# Nanobody variants against a YCII-related domain

A phenylalanine on a helix, just past a proline-rich loop, is the landmark of this site on a YCII-related domain-containing protein from Actinomycetes. The binder is a nanobody (VHH). All structures and outcomes here are computed rather than measured, with each mutation judged by how a predictive model rates the interface.

Target sequence: MAQYMIGMYQPDGVVPPPEFLAPVMARLGELTEELRAAGAFVFGRGLTDASTATVVTAGPGGEVHVTSGPYSEGPEHLGGFDIIEAPDLDTALGWARRLAEITGLPIEVRAFAGSSG

Starting nanobody: QVQLQESGGGLVQPGGSLRLSCAASGGTFSGPQMSWVRQAPGEGREWVSSIDSDGSDTHYADSVKGRFTIARDNVKNTLYLLMDSLKSDDTAVYYCAKLNVGKNGIASVHWGQGTQVTVSS

The predicted pose of the binder on its target:
Amino acid sequence: MAQYMIGMYQPDGVVPPPEFLAPVMARLGELTEELRAAGAFVFGRGLTDASTATVVTAGPGGEVHVTSGPYSEGPEHLGGFDIIEAPDLDTALGWARRLAEITGLPIEVRAFAGSSG
Amino acid sequence: QVQLQESGGGLVQPGGSLRLSCAASGGTFSGPQMSWVRQAPGEGREWVSSIDSDGSDTHYADSVKGRFTIARDNVKNTLYLLMDSLKSDDTAVYYCAKLNVGKNGIASVHWGQGTQVTVSS
Repeated sequence: MAQYMIGMYQPDGVVPPPEFLAPVMARLGELTEELRAAGAFVFGRGLTDASTATVVTAGPGGEVHVTSGPYSEGPEHLGGFDIIEAPDLDTALGWARRLAEITGLPIEVRAFAGSSG
Repeated sequence: QVQLQESGGGLVQPGGSLRLSCAASGGTFSGPQMSWVRQAPGEGREWVSSIDSDGSDTHYADSVKGRFTIARDNVKNTLYLLMDSLKSDDTAVYYCAKLNVGKNGIASVHWGQGTQVTVSS
């Protein structure tokens, strides 16, 4: 068994009215419950909009610099993630495919360093 | 990559009807939620209606509820918006939109080209 990070990346976007979001959010919840029932769910959350991120860097002499916005300058940023437990990559990709179908977003699957698998 | 192409817009008098179509090419509608979104001159985009992947759940903005009907035909890869009892306030460019919604509730949207609807006496 190994642990995988399942990352959802998205471009800058909009917040649709709640009634337009609710069906998708319900399907994401259902998938999470399937992961739990299979014993595969470890942790997962949506993140706030990338514009709300804060970056902390150390400067010369140990100064701390705090800047607003996402660290990545690309057009897409991490919007949410799951951590799952699966016996192999093919199993993890099966769960990731389900997530991609529900969200319509690119899904990145990466094993945790040092995890058995 | 799916391409979305709207049609069926035009000039219509108040009280009239139109049917908008959105055809997918280079892909299918299978999977995510589809929506119609409109943009009136000088305004932001307004979410009009949405339909889930199998057509069982539909949603409408209050401004169009009771007058507009969304439907999809997954065999033909076509999304429809049936617009009845049109008003001058319905004048806008109408976009077909494929919504990709993340766990944070932020949607990225794959847009069609848009079709103009003009309601004038």

Numbering runs sequentially along each chain, without an antibody scheme. The landmark, target F20, lies against binder W47, S50 and H59. CDR3 reaches from the target's P11–P16 loop to its strands, where binder K103 pairs with target D82. The starting design serves as the first lead.

## CDR1 and the flanks of CDR3

L99Q, at the base of CDR3, is computed to be unfavorable. The leucine only grazes target P16 and T103, yet with glutamine the complex has no reliable placement. Such light contacts explain little, though a hydrophobic residue here may support the loop.

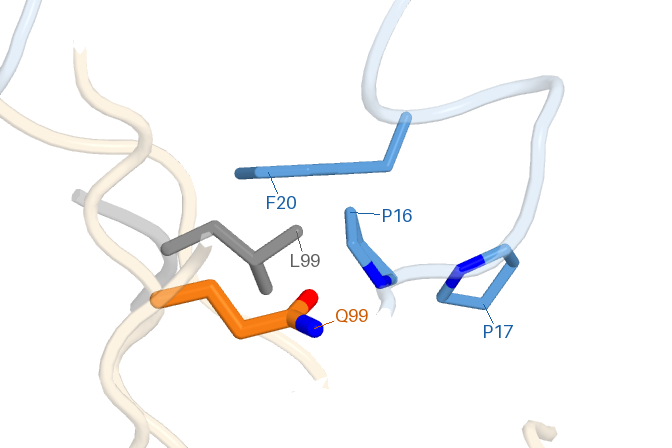
L99Q is shown near target P16, P17 and F20, with the old side chain gray, the new one orange and target residues blue. Here and below, any dashes link polar atoms that lie close in one sampled model; the text counts only contacts that most of the models share.

Q33L in CDR1 is computed to be strongly favorable and becomes the current lead. Glutamine hydrogen-bonds to the backbone of target F20, whereas leucine rests against target L21 and V24. Binder S50 now bonds to the F20 backbone, and binder D52 and D57 settle against target P23. Leucine probably suits this nonpolar helix face better, while serine keeps the backbone satisfied.

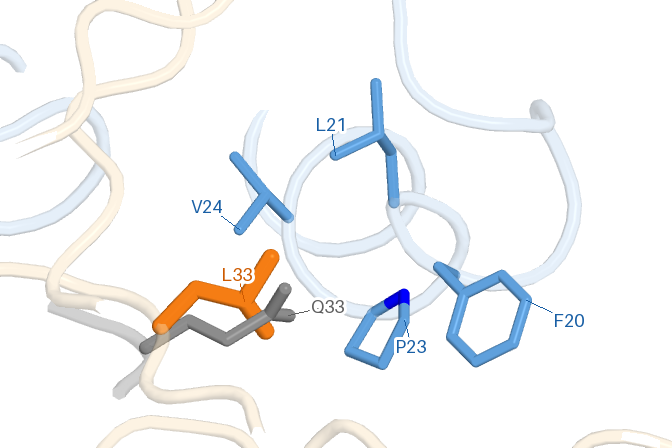
Q33L is shown with target F20, L21, P23 and V24.

A107V in CDR3, made on the Q33L lead, is computed to be strongly unfavorable. Alanine sits against target P16 and shares a main-chain hydrogen bond with target V14. Valine yields no dependable complex, perhaps because a branched side chain cannot fit where the backbones run so close.

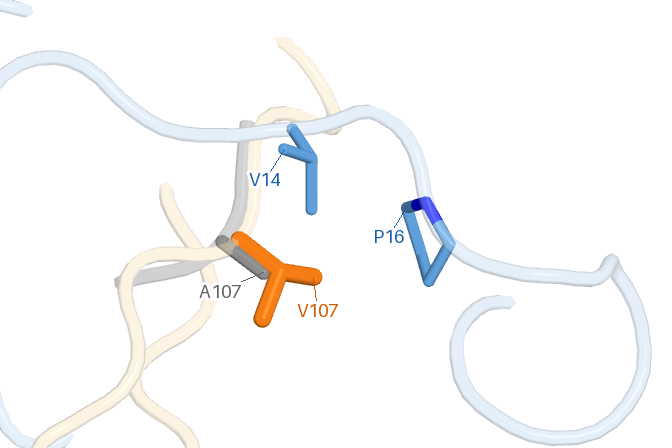
A107V appears beside target V14 and P16.

## CDR2 at the helix, CDR3 at the loops

For S50W in CDR2, the computed effect is unfavorable. Tryptophan still touches target F20 but gives up serine's hydrogen bond to its backbone. Binder L33 also loses target L21, and binder D52 and D57 lose target P23, suggesting that the large ring holds the helix away.

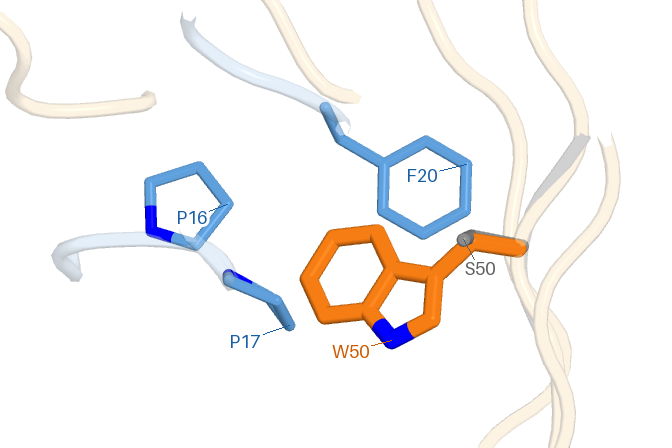
S50W is shown with target P16, P17 and F20, the old binder laid onto the new pose.

The CDR3 mutation I106N is computed to be unfavorable. The backbone hydrogen bond to target Q10 survives, but isoleucine's packing against target G13 and D49 gives way to a hydrogen bond with D49. Binder N104 also loses its bond to the target G79 backbone. The new polar contact apparently does not repay these losses.

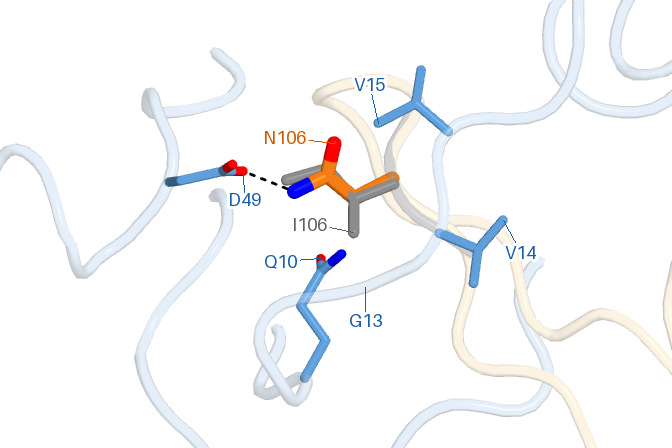
I106N is drawn among target Q10, G13, V14, V15 and D49.

Together, S50I and N104T are computed to be strongly unfavorable. In the current lead, binder S50 bonds to the helix, while binder N104 in CDR3 bonds to target Q10 and the backbones of target L47 and G79. The variant cannot be placed with confidence. Isoleucine lacks a hydroxyl and threonine lacks an amide, so either could be responsible.

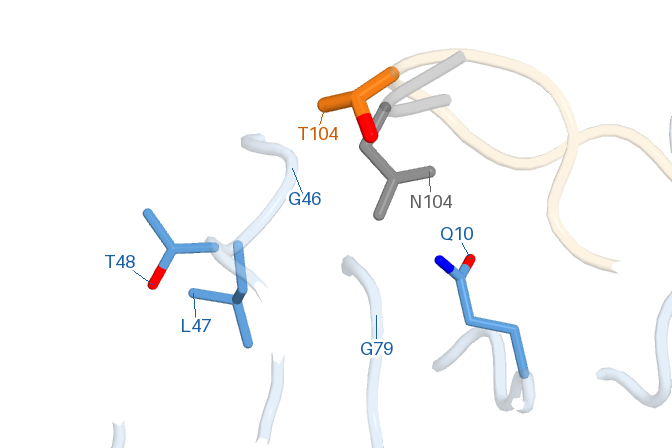
N104T is shown with target Q10, G46, L47 and G79.

Pairing S50Y with V109Y is computed to be very unfavorable. Tyrosine replaces both the small serine against target F20 and a CDR3 valine that only brushes target V14, and no trustworthy arrangement emerges. Crowding is plausible, but the two mutations cannot be separated.

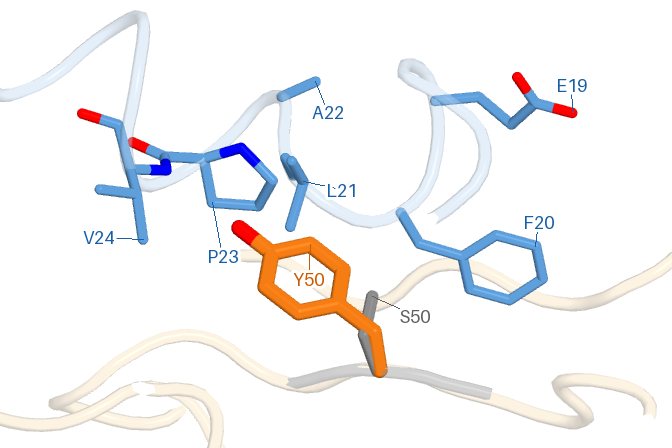
S50Y is overlaid on the earlier design's pose beside target E19 through V24.

D57L in CDR2 is computed to be roughly neutral and is not carried forward. Leucine meets target P23 as aspartate does, while binder D52 loses its contact with that proline. The extra hydrophobic surface seems to find nothing new to cover.

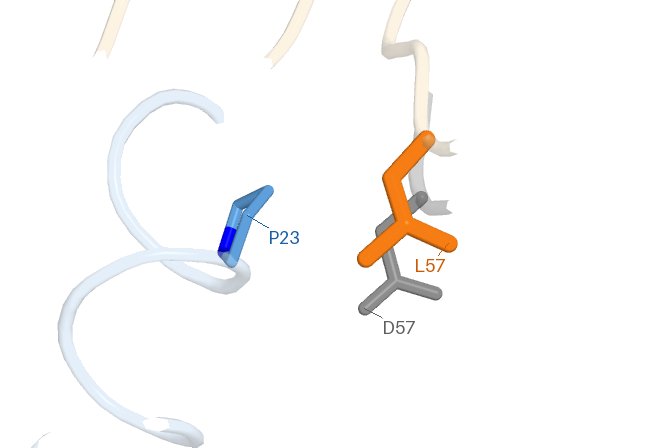
D57L appears next to target P23.

N104D on its own is computed to be strongly unfavorable. Asparagine lies against target G46 and bonds to target Q10, L47 and G79, while aspartate gives no reliable complex. The two are similar in shape, but aspartate's side chain is charged and cannot donate hydrogen bonds, which probably matters beside backbone carbonyls.

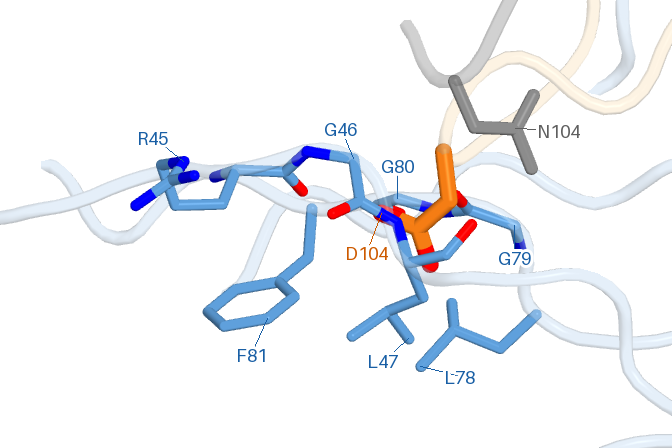
N104D is overlaid on the earlier design's pose near target G46, L47 and G79.

With S50K, the computed change is unfavorable. Lysine touches target F20 without the backbone hydrogen bond. Binder L33 shifts from target L21 and V24 onto F20, and binder D52 leaves target P23. The long side chain appears to alter how the helix is seated.

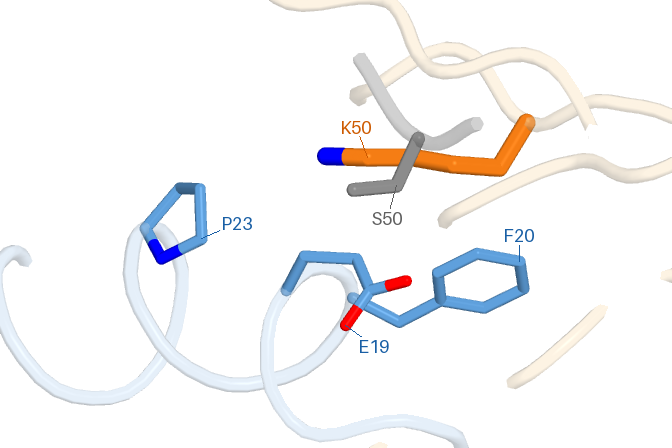
S50K is shown with target E19, F20 and P23.

S50L is computed to be unfavorable as well. Leucine keeps contact with target F20 but loses the hydrogen bond, and binder L33 parts from target L21 as binder D52 and D57 part from target P23. A new bond from binder N100 to the target T103 backbone does not compensate. Aromatic, charged and aliphatic replacements all fall short, which points to serine's small size and hydroxyl.

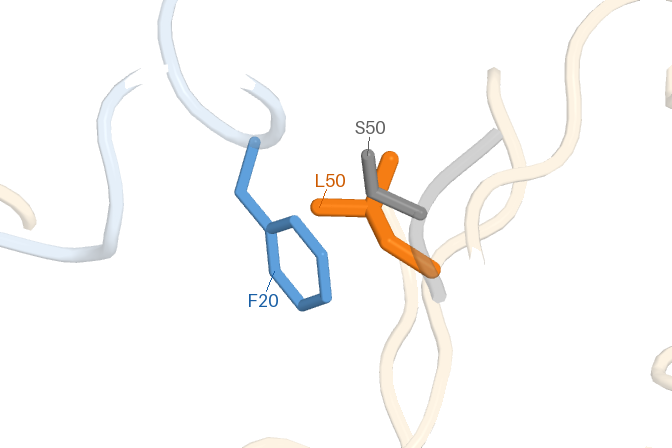
S50L is drawn against target F20.

## The center of CDR3 and the edge of CDR2

V101Y in CDR3 is computed to be strongly unfavorable. Tyrosine retains valine's contacts with target L21 and V24 and its main-chain bond with target T103, and also reaches target M25 and L28. The contacts do not explain the result, although fitting the ring may introduce strain.

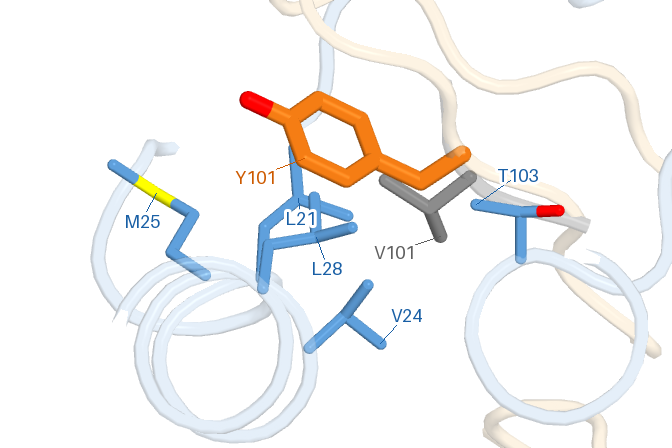
V101Y is shown among target L21, V24, M25, L28 and T103.

The combination of K103Y and S108P is computed to be highly unfavorable. Binder K103 runs along target M8 and L28 to a salt bridge with target D82, and binder S108 touches target P11. The variant has no credible placement. Tyrosine removes the charge and proline restricts the backbone, and either may contribute.

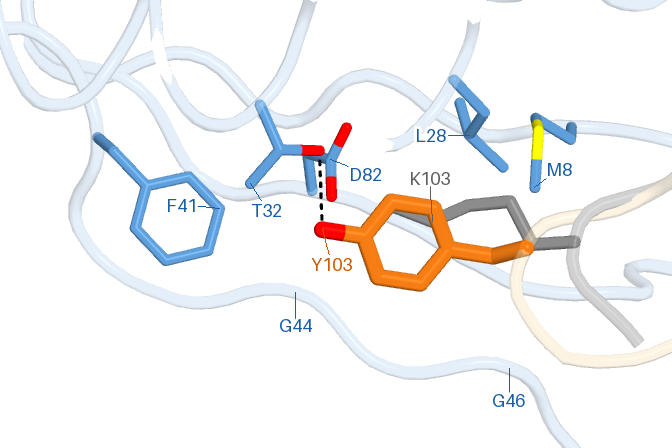
K103Y appears with target residues including M8, L28 and D82.

At the edge of CDR2, H59I is computed to be strongly unfavorable. Histidine lies against target E19 and F20, but isoleucine reaches only E19. Binder L33 loses target L21, binder W47 loses target P16, and binder S50 loses its backbone hydrogen bond to target F20. A flat ring here may steady this whole side of the interface.

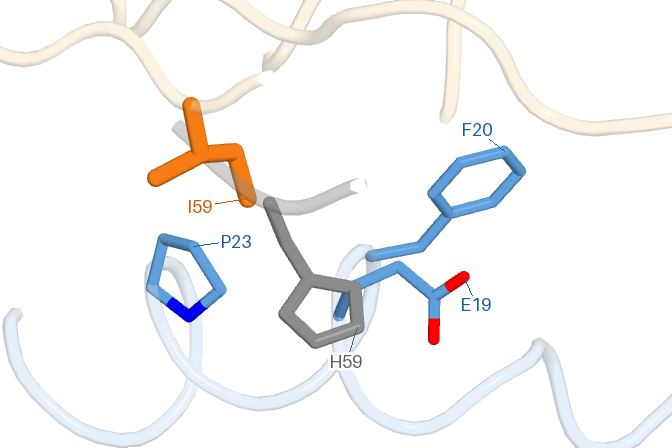
H59I is shown with target E19, F20 and P23.

For V101T with A107I, the computed effect is strongly unfavorable. Both original residues make main-chain bonds, to target T103 and V14 respectively, and the variant's position is uncertain. Threonine would bring a hydroxyl to nonpolar target L21 and V24, while isoleucine would add bulk at target P16. The latter echoes A107V, but neither mutation is isolated.

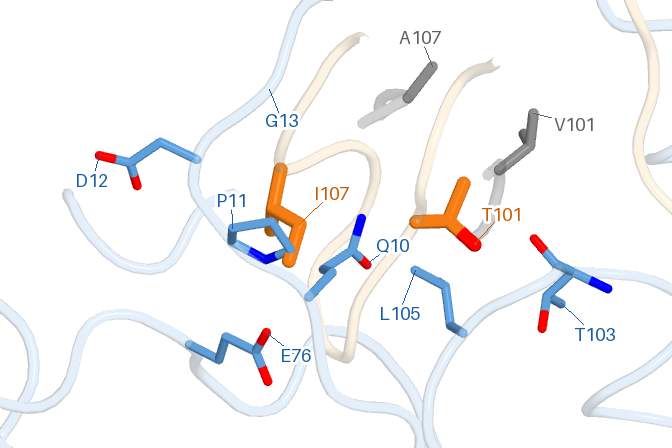
V101T and A107I are overlaid on the earlier design's pose, with target Q10 through G13, T103 and L105.

S53D combined with G102H is computed to be very unfavorable. Binder S53 in CDR2 hydrogen-bonds to target R27, and binder G102 in CDR3 sits just within reach of target M8, Q10, M25, L28 and L105. No dependable complex is predicted. Aspartate could in principle pair with arginine, so crowding by histidine is a tempting explanation that this pair cannot establish.

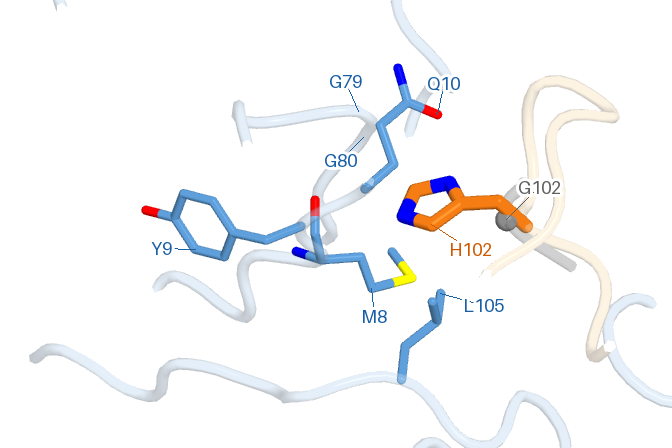
G102H is drawn with target residues including M8, Q10 and L105.

G102L alone is computed to be strongly unfavorable. Glycine skims the surrounding target residues, including M8, Q10 and L105, and leucine leaves the nanobody without a reliable placement. Although most of those neighbors are hydrophobic, there may be no room for a side chain, or the turn may need glycine's backbone freedom.

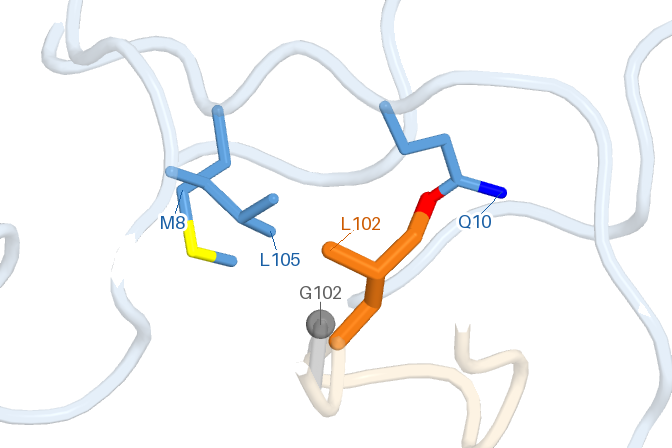
G102L is shown beside target M8, Q10 and L105.

A variant carrying K103S and A107V is computed to be strongly unfavorable. Serine cannot replace lysine's salt bridge to target D82, valine adds bulk beside target P16, and the resulting complex is uncertain. Because A107V alone already carries a large penalty, the cost of K103S remains unknown.

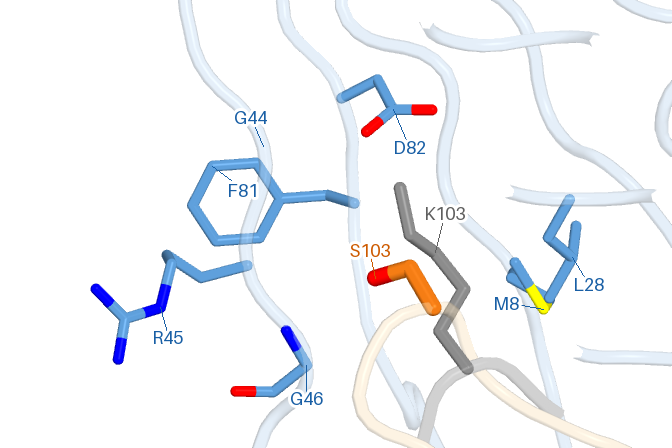
K103S appears with target residues including M8, L28, R45 and D82.

H59F together with G105Y is computed to be favorable, and both mutations join the current lead. Phenylalanine preserves histidine's contacts with target E19 and F20. In CDR3, glycine only skirts target V14, V15, P16, L21 and M25, whereas tyrosine lies against target P18, L21 and M25. Binder N104 also gains packing with target G79. Tyrosine plausibly covers spare nonpolar surface while phenylalanine keeps a ring at F20, but the gain belongs to the pair.

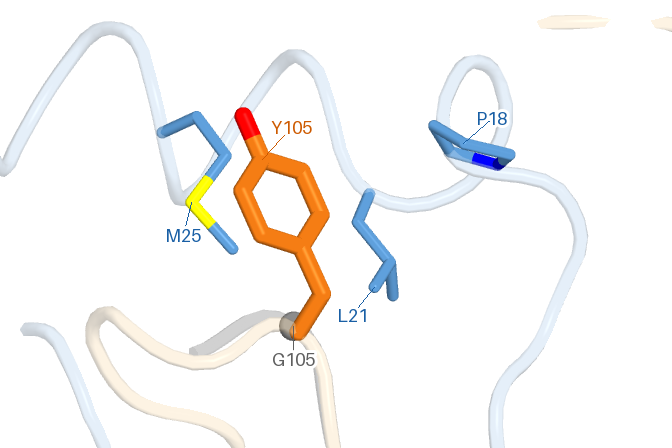
G105Y is shown with target P18, L21 and M25.

## The whole interface

The best design overall carries Q33L, H59F and G105Y. It is computed to be far more favorable than the start, and its interface is predicted with moderate confidence.

Final nanobody: QVQLQESGGGLVQPGGSLRLSCAASGGTFSGPLMSWVRQAPGEGREWVSSIDSDGSDTFYADSVKGRFTIARDNVKNTLYLLMDSLKSDDTAVYYCAKLNVGKNYIASVHWGQGTQVTVSS

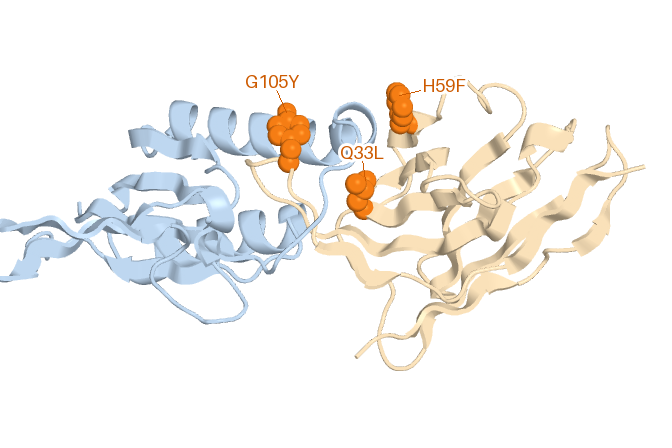
The final complex shows the target in pale blue and the binder in pale orange, with side chains that differ from the start as orange spheres.

Along the target's F20 helix, the predictions favor nonpolar cover: leucine at binder position 33 against target L21, P23 and V24, and aromatic rings at binder positions 59 and 105, supported as a pair. Binder W47 and a small, hydrogen-bonding S50 complete the setting of target F20. Nearby, binder D52 and D54 form modelled salt bridges with target R27.

In CDR3, the predictions favor compact V101, glycine at 102, the amide of N104, hydrophobic I106 and small A107. Binder K103 supplies a positive charge for target D82, though it is never changed alone. They argue against extra bulk at binder positions 50, 101, 102 and 107, a negative charge at 104, polar amides at 99 and 106, and loss of the ring at 59.